The target is a bacterial DUF5678 domain-containing protein, or one domain of it: MAKQQDELIKVVPVRLSELWRKGLAVYERLREQLEREHWGKYVVIEPESGDYEVAPTRPEALLRMRQRHPDKVFISRRIGFLDKKRW

The starting antibody Fv, numbered sequentially along each chain, is: VH: QVQLVQSGAEVKKPGSSVKVSCKASGGTFSNFAISWVRQAPGQGLEWMGGINTKYRTTNYAQKFQGRVTITADESTSTAYMELSSLRSEDTAVYYCARGLYYGSSGLYAAVGLLQIWGQGTTVTVSS VL: QSALTQPASVSASPGQSITISCTGTSSDSEFEPFLSWYQQHPGKAPKLLIFDDIFRASGVSHRFSGSKSGNTASLTISGLQAEDEADYYCSSYFSSYNAVFGTGTKVTVL

Backbone model:
């Protein structure tokens, strides 16, 4: 296994964009409530406004958000589920 | 509507460099992102890197790190991609493409979602 | 590096429906990536068809639809027409940092 893979690990800074940073902040403010009430569902967030939708499926939440925000970019995650790669 | 117009075809020798330009026309060159994508003959699309013109931040695919330089000049509404140490395998059509704007301030121009494409620039590297 | 795998080719007769799969997503953040789809006719630049998994870009026929379930995204072309003969690419994106393209699918209309 080459030295290149170790260099890749060293050069992996925080990959969060401003979009992701704002979206993460929205999720963190809501985390306790969302995880208590909506574990296993999906949230779709519009990071500039902080608006969001929760639904059992990602497409349901996306459709509602697109109706309210026709020209915005969204981020999305499953509520409460953390895999070990994200630890 | 904004259009992206690229510089003309180039024929290069191995070991040299090429610099392709991408000029936005029909609109303003503010608060957007430009990506560069190439396509070798008979092959698929390959993302090379991009630049956010507001923050002048660049991101390069690992394969091209150290050989590619992407810049932008707001005064001329032009982005540039320079690829050095050319090899015959760099023979391809090189596209610039503009990411989708999002947010009223343009703060989050998406480099990886490509709505508007230039016409392509053929670069031929022959020994 | 993550690769997005597509079938090399798909063919069908006019009026039929086809589905192109795209598998092999990865994530370097807490958020799941979105998928887009591009159409490319010979000698032409790619054209954005679908973004955020399911939404058609402006001016794209309703015959094109996208979906994503788990690690697999799909582009469906219904009512296949001769002008749909082209190469199709999926692409994964999260932000303004990186993109990756799928391996590409040639669609042939019989």
């Amino acid at each position: 296994m080459a030295k290149q893979q170790d260099e890749l690990i060293k050069v992996v800074p925080v990959r969060l964009s401003e979009l992701w940073r704002k979206g993460l902040a929205v999720y963190e403010r809501l985390r306790e409530q969302l995880e208590r009430e909506h574990w296993g569902k999906y949230v779709v967030i519009e990071p500039e406004s902080g608006d969001y939708e929760v639904a059992p499926t990602r497409p349901e939440a996306l459709l509602r958000m697109r109706q309210r925000h026709p020209d915005k970019v969204f981020i999305s995650r499953r509520i409460g589920f953390l895999d070990k790669k994200r630890w | 509507q904004v259009q992206l117009v690229q510089s003309g075809a180039e024929v290069k020798k191995p070991g040299s460099s090429v610099k392709v330009s991408c000029k936005a026309s029909g609109g303003t060159f503010s608060n957007f992102a430009i990506s560069w994508v190439r396509q070798a003959p008979g092959q698929g699309l390959e993302w090379m890197g991009g630049i956010n013109t507001k923050y002048r931040t660049t991101n390069y695919a690992q394969k091209f790190q150290g050989r590619v330089t992407i810049t932008a000049d707001e005064s001329t509404s032009t982005a540039y991609m320079e690829l050095s140490s050319l090899r015959s395998e760099d023979t391809a059509v090189y596209y610039c493409a503009r990411g989708l704007y999002y947010g009223s301030s343009g703060l989050y121009a998406a480099v990886g979602l490509l709505q508007i494409w230039g016409q392509g620039t053929t670069v031929t590297v022959s020994s | 590096q993550s690769a997005l795998t597509q079938p090399a080719s798909v063919s069908a007769s006019p009026g039929q429906s086809i589905t192109i799969s795209c598998t092999g997503t990865s994530s370097d953040s807490e958020f799941e990536p979105f998928l887009s789809w591009y159409q490319q006719h010979p000698g032409k630049a790619p054209k954005l068809l679908i973004f955020d998994d399911i939404f058609r870009a402006s001016g794209v026929s309703h015959r094109f639809s996208g979906s994503k379930s788990g690690n697999t995204a799909s582009l469906t072309i219904s009512g296949l027409q001769a002008e749909d003969e082209a190469d199709y690419y999926c692409s994964s994106y999260f932000s303004s940092y990186n993109a990756v393209f799928g391996t590409g699918t040639k669609v042939t209309v019989l």

All structures and binding effects described here are predicted by computation, and none is an experimental measurement.

The mutant VL Pro33Gly + Phe55Tyr is predicted to bind more weakly than the starting design, which remains the current lead. In the lead, VL Pro33 (CDR-L1) makes a backbone hydrogen bond to target Arg58, and VL Phe55 (CDR-L2) lies against Leu62, Leu63 and Arg66 on the same target helix. The mutant cannot be placed reliably. Glycine may loosen a loop that proline holds in shape, though the added tyrosine hydroxyl could also contribute.

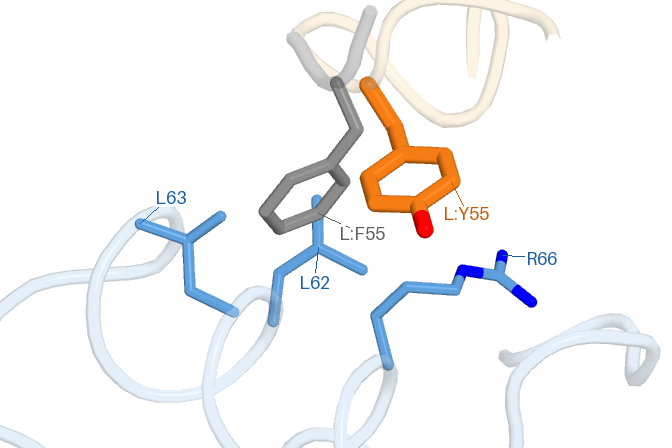
VL Phe55Tyr beside target Leu62, Leu63 and Arg66, with the old side chain in gray, the new one in orange and target residues in blue. In every panel, a dashed line is a polar contact in that particular model; the discussion ignores those that don't recur across predictions.

VH Tyr108Gly + VL Phe55Lys + VL Asn98Val is also predicted to bind more weakly, and its binding mode is unresolved. Glycine removes the CDR-H3 ring that rests on target Leu19, while lysine brings a positive charge toward the target's leucines and Arg66. Either could be costly. VL Asn98 (CDR-L3) has no stable contact to lose.

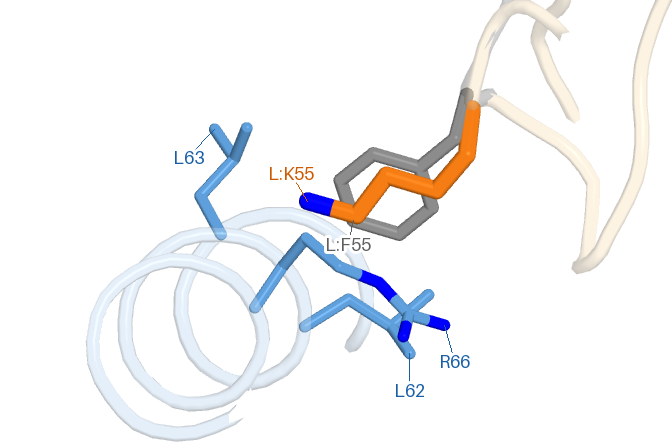
VL Phe55Lys, overlaid on the earlier pose, with target Leu62, Leu63 and Arg66.

VL Asp52Tyr + Phe55Ile + Asn98Asp is predicted to bind much more tightly and becomes the current lead. VL Asp52 (CDR-L2) gives up a salt bridge to target Arg66, but the tyrosine packs against target Leu62, Arg66 and Phe74 and hydrogen-bonds to the Phe74 backbone. VL Ile55 keeps only the Arg66 contact, and VL Asp98 makes no stable one. The pose shifts, bringing VH Leu107 against target Glu18 and VL Phe51 against Arg66. The tyrosine's combination of packing and hydrogen bonding is a plausible source of the gain, although it is not tested alone.

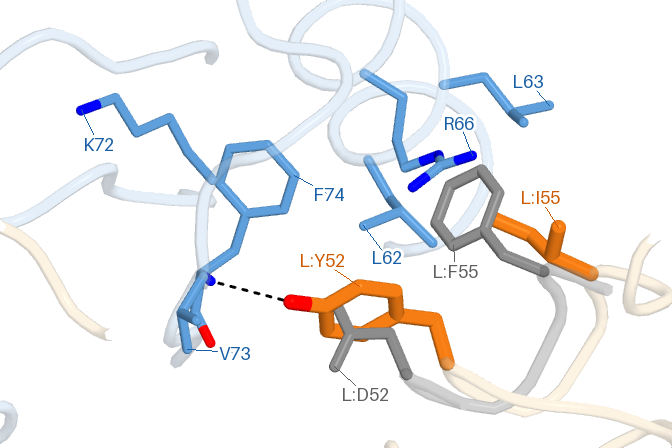
VL Asp52Tyr and Phe55Ile with target Leu62, Leu63, Arg66, Lys72, Val73 and Phe74.

With VH Ser105Lys + VL Phe34Trp, predicted binding is tighter again, and this mutant becomes the current lead. VL Phe34 (CDR-L1) sits among target Arg58, Leu62, Ile75 and Ser76. Tryptophan exchanges the Ile75 contact for Val44 and hydrogen-bonds to the target Phe74 backbone, which a phenylalanine ring cannot do. This likely matters more than VH Lys105 (CDR-H3), which only grazes target Glu18. The gain comes despite VL Glu32 losing its salt bridge to target Arg58 and VL Ile55 leaving Arg66.

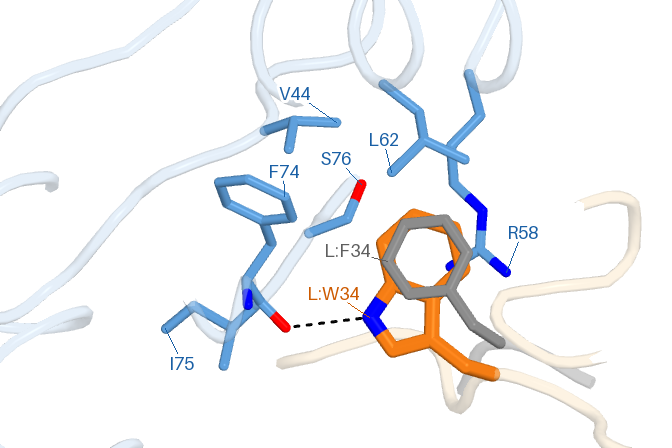
VL Phe34Trp among target Val44, Arg58, Leu62, Phe74, Ile75 and Ser76.

VL Pro33Tyr + Ile54Val is predicted to bind much more weakly than the current lead. VL Tyr33 retains the backbone hydrogen bond to target Arg58 but loses proline's packing on Trp87. VL Ile54 (CDR-L2) covers target Pro59, Leu62 and Leu63, whereas the shorter valine reaches only Pro59. The shifted pose restores the contacts of VL Glu32 with Arg58 and VL Ile55 with Arg66, apparently too little to offset the lost packing or loop rigidity.

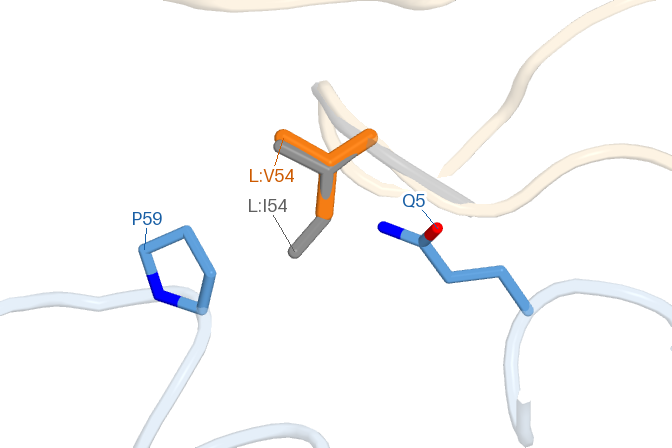
VL Ile54Val with target Gln5 and Pro59, the old binder overlaid on the new pose.

For VL Ser27Arg + Ile54Asn + Ser92Thr, the prediction is much weaker binding with no dependable pose. Asparagine puts a polar amide on the hydrophobic patch that VL Ile54 covers. VL Ser27 (CDR-L1) forms a backbone hydrogen bond with target Lys85, so arginine there may be repelled by that basic tail. VL Ser92 (CDR-L3) has no lasting contact in the lead.

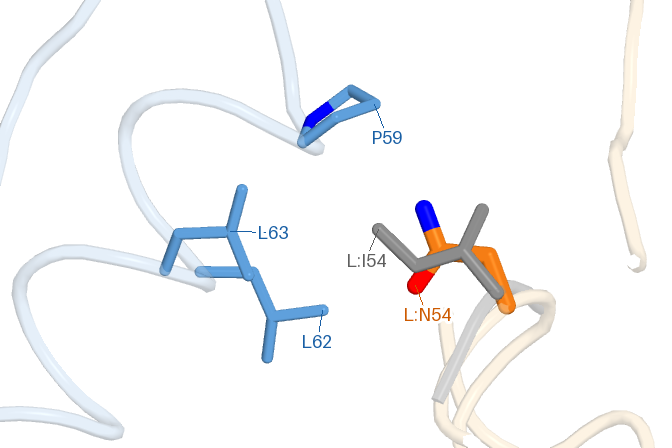
VL Ile54Asn, overlaid on the earlier pose, with target Pro59, Leu62 and Leu63.

VH Leu107Glu + VL Trp34Tyr + VL Phe51Gln is predicted to bind much more weakly, and its placement is uncertain. Glutamate in CDR-H3 would face the like charge of target Glu18, tyrosine lacks the bulk and indole NH of VL Trp34, and glutamine removes a framework ring that lies on target Arg66. These possible costs cannot be separated.

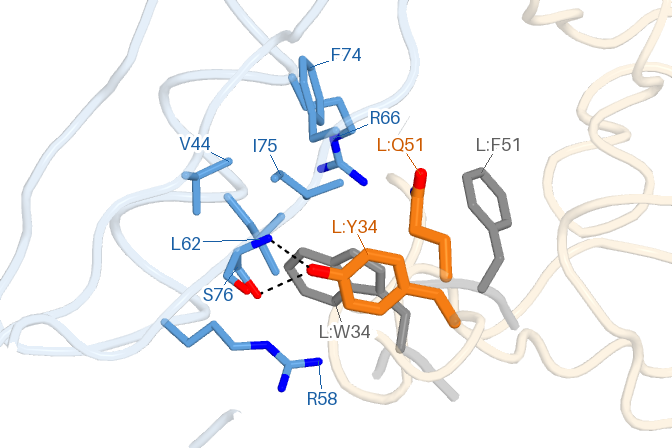
VL Trp34Tyr and Phe51Gln with target Val44, Arg58, Leu62, Arg66 and Phe74 to Ser76.

Much weaker binding is also predicted for VL Glu30Met + Pro33Leu + Asp53Val. In the lead, VL Glu30 (CDR-L1) pairs with target Arg77 and VL Asp53 (CDR-L2) with target Arg58. Hydrophobic replacements cannot form these salt bridges, and leucine lacks proline's backbone constraint, which together may explain why no clear complex emerges.

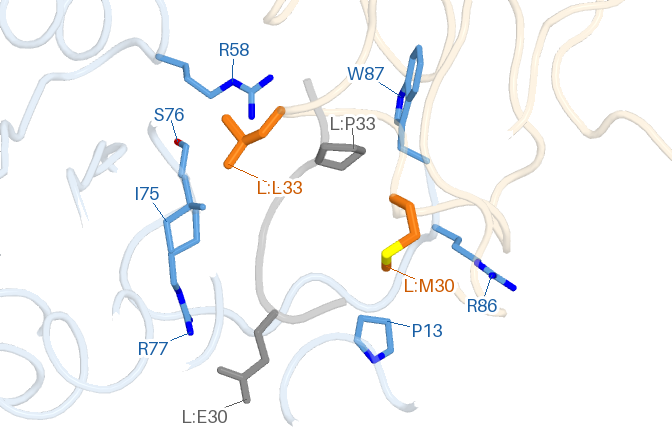
VL Glu30Met and Pro33Leu, overlaid on the earlier pose, near target Arg58, Ser76, Arg77 and Trp87.

VL Phe31Asp + Pro33Asn is predicted to bind much more weakly and yields no trustworthy structure. VL Phe31 (CDR-L1) lies between Trp20, Gly23 and Leu24 on a target helix and Ile75, Ser76 and Arg77 on a target strand. A small, charged aspartate is probably a poor occupant of this largely nonpolar site, and the loop loses its proline as well.

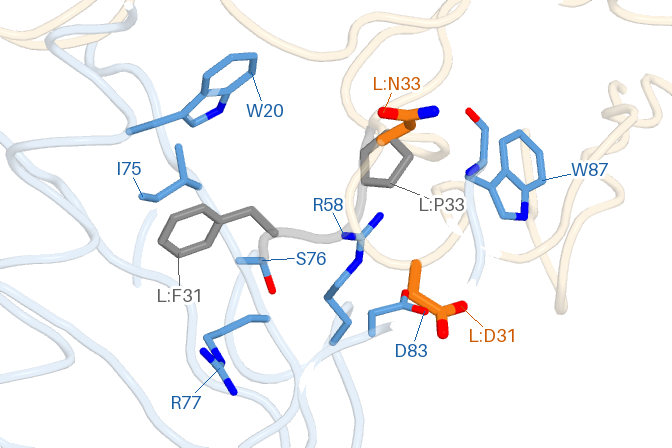
VL Phe31Asp and Pro33Asn, overlaid on the earlier pose, near target Trp20, Arg58, Ile75, Arg77 and Trp87.

The mutant VL Ser29Arg + Pro33Ile + Ser96Gly is predicted to bind much more weakly, again without a well-defined pose. In the lead, VL Ser29 (CDR-L1) has no persistent contact, and VL Ser96 (CDR-L3) only brushes target Pro13 and Trp20. Loss of VL Pro33 is therefore a likely cause, although the bulky arginine or flexible glycine could also disturb the loops.

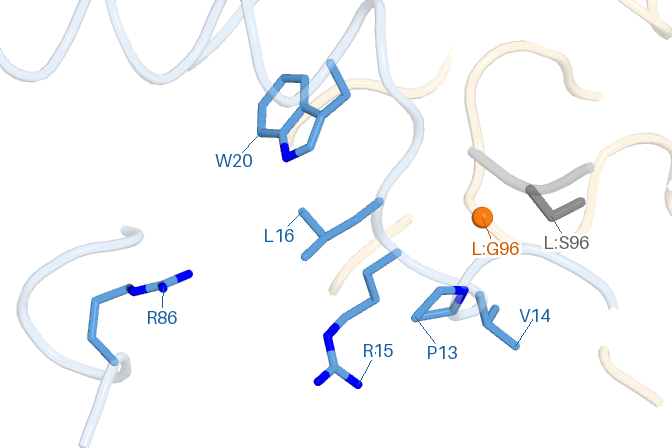
VL Ser96Gly near target Pro13 to Leu16, Trp20 and Arg86.

VL Trp34Phe + Tyr52Asp, which restores the starting residues at both positions, is predicted to bind much more weakly. VL Phe34 still packs in the same site but misses target Val44, and VL Asp52 touches target Leu62 and regains its salt bridge to Arg66. Both hydrogen bonds to the target Phe74 backbone disappear. The pose shifts and adds polar contacts, from the VH Gly103 backbone to target Glu48 and from VL Glu32 to Arg58. The result suggests that anchoring Phe74 with these aromatics is worth more than the recovered salt bridges.

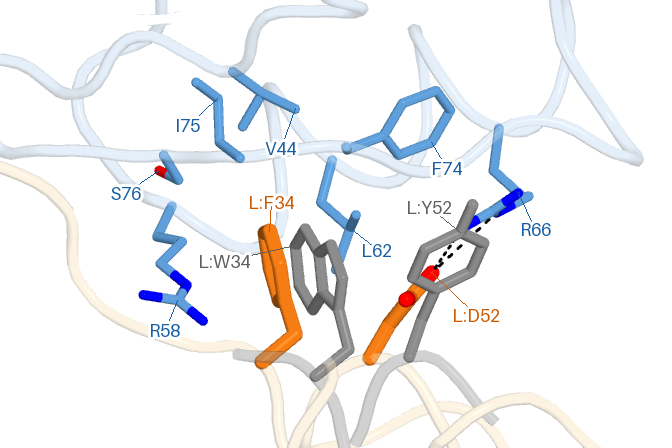
VL Trp34Phe and Tyr52Asp with target Val44, Arg58, Leu62, Arg66 and Phe74 to Ser76.

With VL Tyr52Asp + Ile55Lys, predicted binding is much weaker and the orientation is unsettled. Aspartate forfeits the tyrosine's packing and its hydrogen bond to target Phe74. Lysine replaces a hydrophobic contact on target Leu62 with a positive charge near Arg66. Both substitutions appear ill suited to this face of the helix.

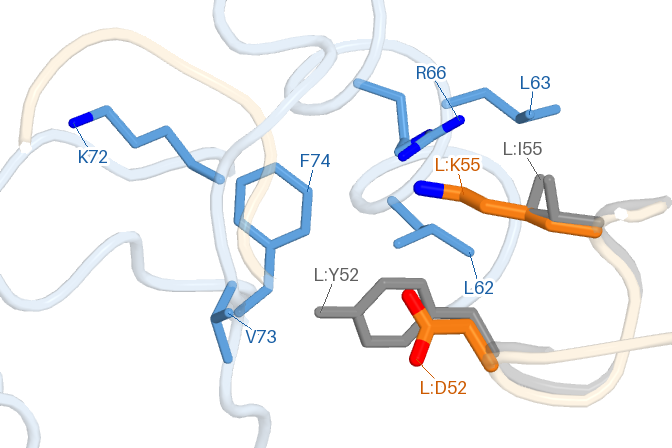
VL Tyr52Asp and Ile55Lys, overlaid on the earlier pose, with target Leu62, Leu63, Arg66 and Lys72 to Phe74.

VL Asp28Asn + Ile55Phe is predicted to bind much more weakly. VL Asp28 (CDR-L1) lightly touches target Lys85, and the neutral asparagine loses that contact. VL Phe55 reaches target Leu62, Leu63 and Arg66, where isoleucine meets only Leu62. In the shifted pose, VL Ile54 leaves target Pro59, while VL Glu30 gains Leu24 and VL Tyr93 gains Leu16. The contacts do not readily explain so large a loss.

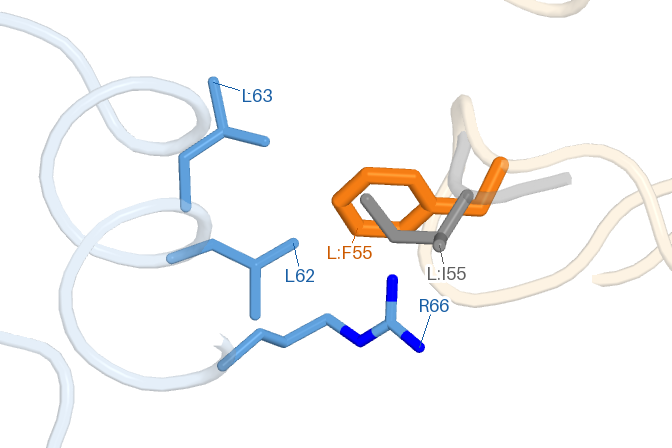
VL Ile55Phe with target Leu62, Leu63 and Arg66.

Weaker binding is predicted for VL Ser26Glu + Ser27Glu. These CDR-L1 glutamates might be expected to complement the target's basic tail, but they merely skim Lys84, and the backbone hydrogen bond between VL Ser27 and target Lys85 is lost. That loss may outweigh the new contacts of VH Tyr102 with target Val73 and VL Glu32 with Arg58.

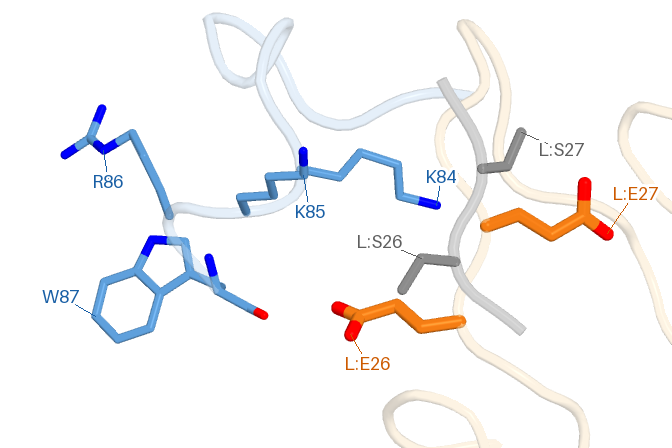
VL Ser26Glu and Ser27Glu beside target Lys84, Lys85, Arg86 and Trp87.

VL Pro33Leu + Trp34Phe + Ile54Val is predicted to bind much more weakly, with no credible binding mode. It removes the loop proline, the indole that bonds to target Phe74 and part of the side chain covering the target's helical leucines. Conservative as the latter two substitutions look, the losses may accumulate around target Arg58 and Leu62.

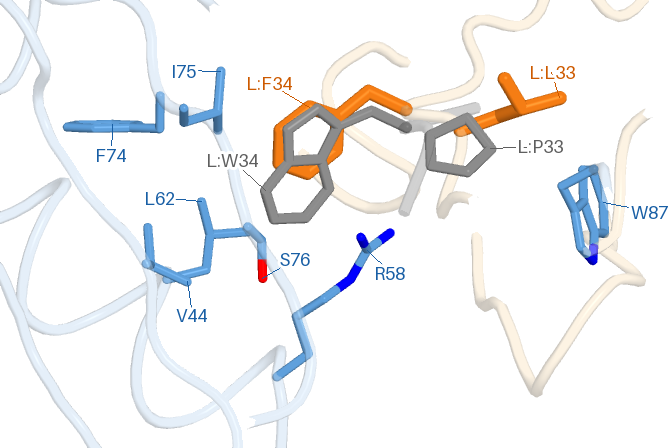
VL Trp34Phe and Pro33Leu, overlaid on the earlier pose, near target Val44, Arg58, Leu62, Phe74 and Trp87.

VH Gly103Arg + VL Glu30Gln is predicted to bind more weakly. Glutamine reduces the salt bridge with target Arg77 to a hydrogen bond, which suggests that the charge is useful. VH residue 103 (CDR-H3) has no regular contact before or after, though arginine could alter the loop. As the pose shifts, VL Ile55 replaces VL Phe51 against target Arg66.

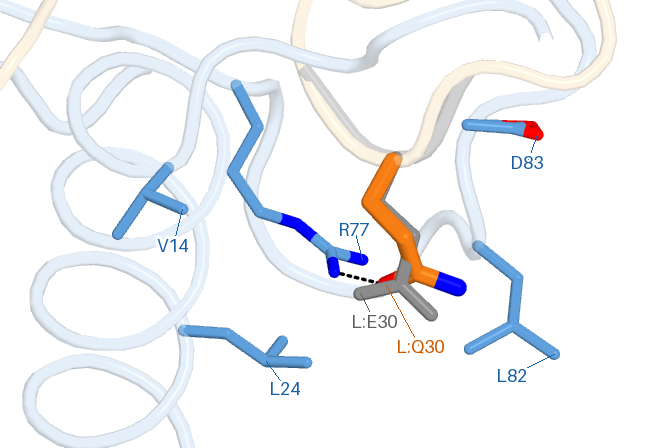
VL Glu30Gln with target Val14, Leu24, Arg77, Leu82 and Asp83.

For VL Asp28Glu + Trp34Tyr + Ile54Lys, much weaker binding is predicted, and the complex is poorly determined. Tyrosine probably cannot reproduce the fit of VL Trp34, and lysine puts a positive charge on a hydrophobic patch flanked by target Arg58 and Arg66. The glutamate keeps its predecessor's charge at a peripheral site and seems less likely to matter.

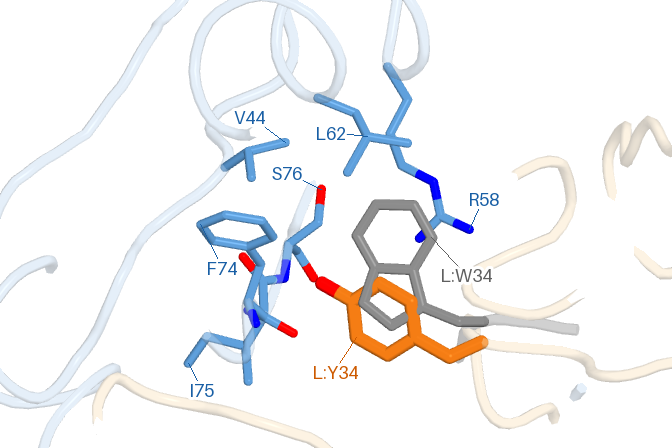
VL Trp34Tyr, overlaid on the earlier pose, with target Val44, Arg58, Leu62 and Phe74 to Ser76.

VH Thr58Ile + Tyr102Lys is predicted to bind more tightly and becomes the current lead. Neither original residue has a stable contact, and the replacements only just reach the target, VH Ile58 (CDR-H2) at Pro13 and VH Lys102 (CDR-H3) at Asp71. The pose shifts so that VL Glu30 packs against target Leu24 and VL Ile55 against Arg66, while VL Ile54 leaves Leu63. Charge attraction or this repositioning may help, but the contacts do not settle the cause.

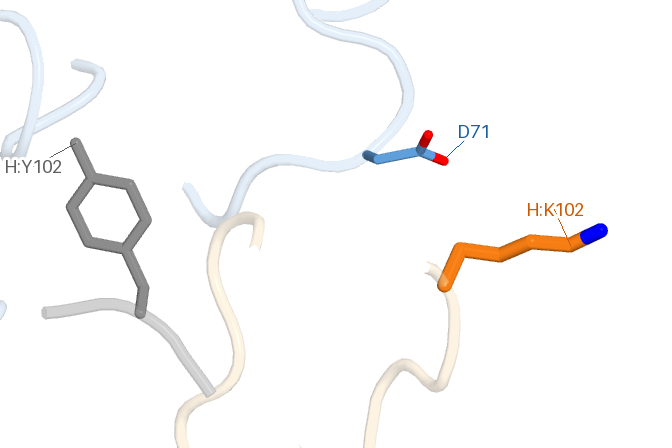
VH Tyr102Lys near target Asp71, the old binder overlaid on the new pose.

This mutant is the best design overall, with a confidently modelled interface and much tighter predicted binding than the start. It carries VH Thr58Ile + Tyr102Lys + Ser105Lys and VL Phe34Trp + Asp52Tyr + Phe55Ile + Asn98Asp.

Its sequence is: VH: QVQLVQSGAEVKKPGSSVKVSCKASGGTFSNFAISWVRQAPGQGLEWMGGINTKYRTINYAQKFQGRVTITADESTSTAYMELSSLRSEDTAVYYCARGLYKGSKGLYAAVGLLQIWGQGTTVTVSS VL: QSALTQPASVSASPGQSITISCTGTSSDSEFEPWLSWYQQHPGKAPKLLIFYDIIRASGVSHRFSGSKSGNTASLTISGLQAEDEADYYCSSYFSSYDAVFGTGTKVTVL

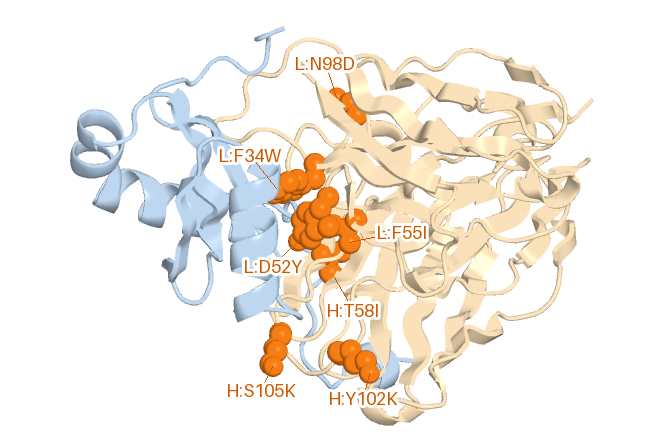
The final complex, with the target in pale blue, the binder in pale orange and side chains that differ from the start as orange spheres.

The predictions favor an interface carried mainly by CDR-L1 and CDR-L2, although no substitution is tested alone. VL Phe31 supplies a hydrophobic ring between target Trp20, Leu24 and Ile75. VL Trp34 and Tyr52 supply aromatics that both pack on target Leu62 and hydrogen-bond to the Phe74 backbone. Isoleucines at VL 54 and 55 suit the target helix from Pro59 to Arg66, and acidic VL Glu30 and Asp53 pair with target Arg77 and Arg58. VL Glu32 makes a backbone hydrogen bond with the target strand at Ser76, next to VL Pro33, which probably holds the loop in shape. At the edges, VL Phe51 lies on target Arg66, VL Phe94 on Leu19, Val73 and Ile75, and VH Asn59 on Val14.

The predictions disfavor replacing VL Pro33, shrinking the aromatics at VL 31, 34 or 52, shortening VL Ile54, placing polar or positive side chains at VL 54 or 55, and neutralizing the acids that meet the target's arginines. Adding acids opposite the basic tail brings no predicted benefit, and a design with more salt bridges is not necessarily favored over one with well-fitted aromatics that also hydrogen-bond to the target backbone.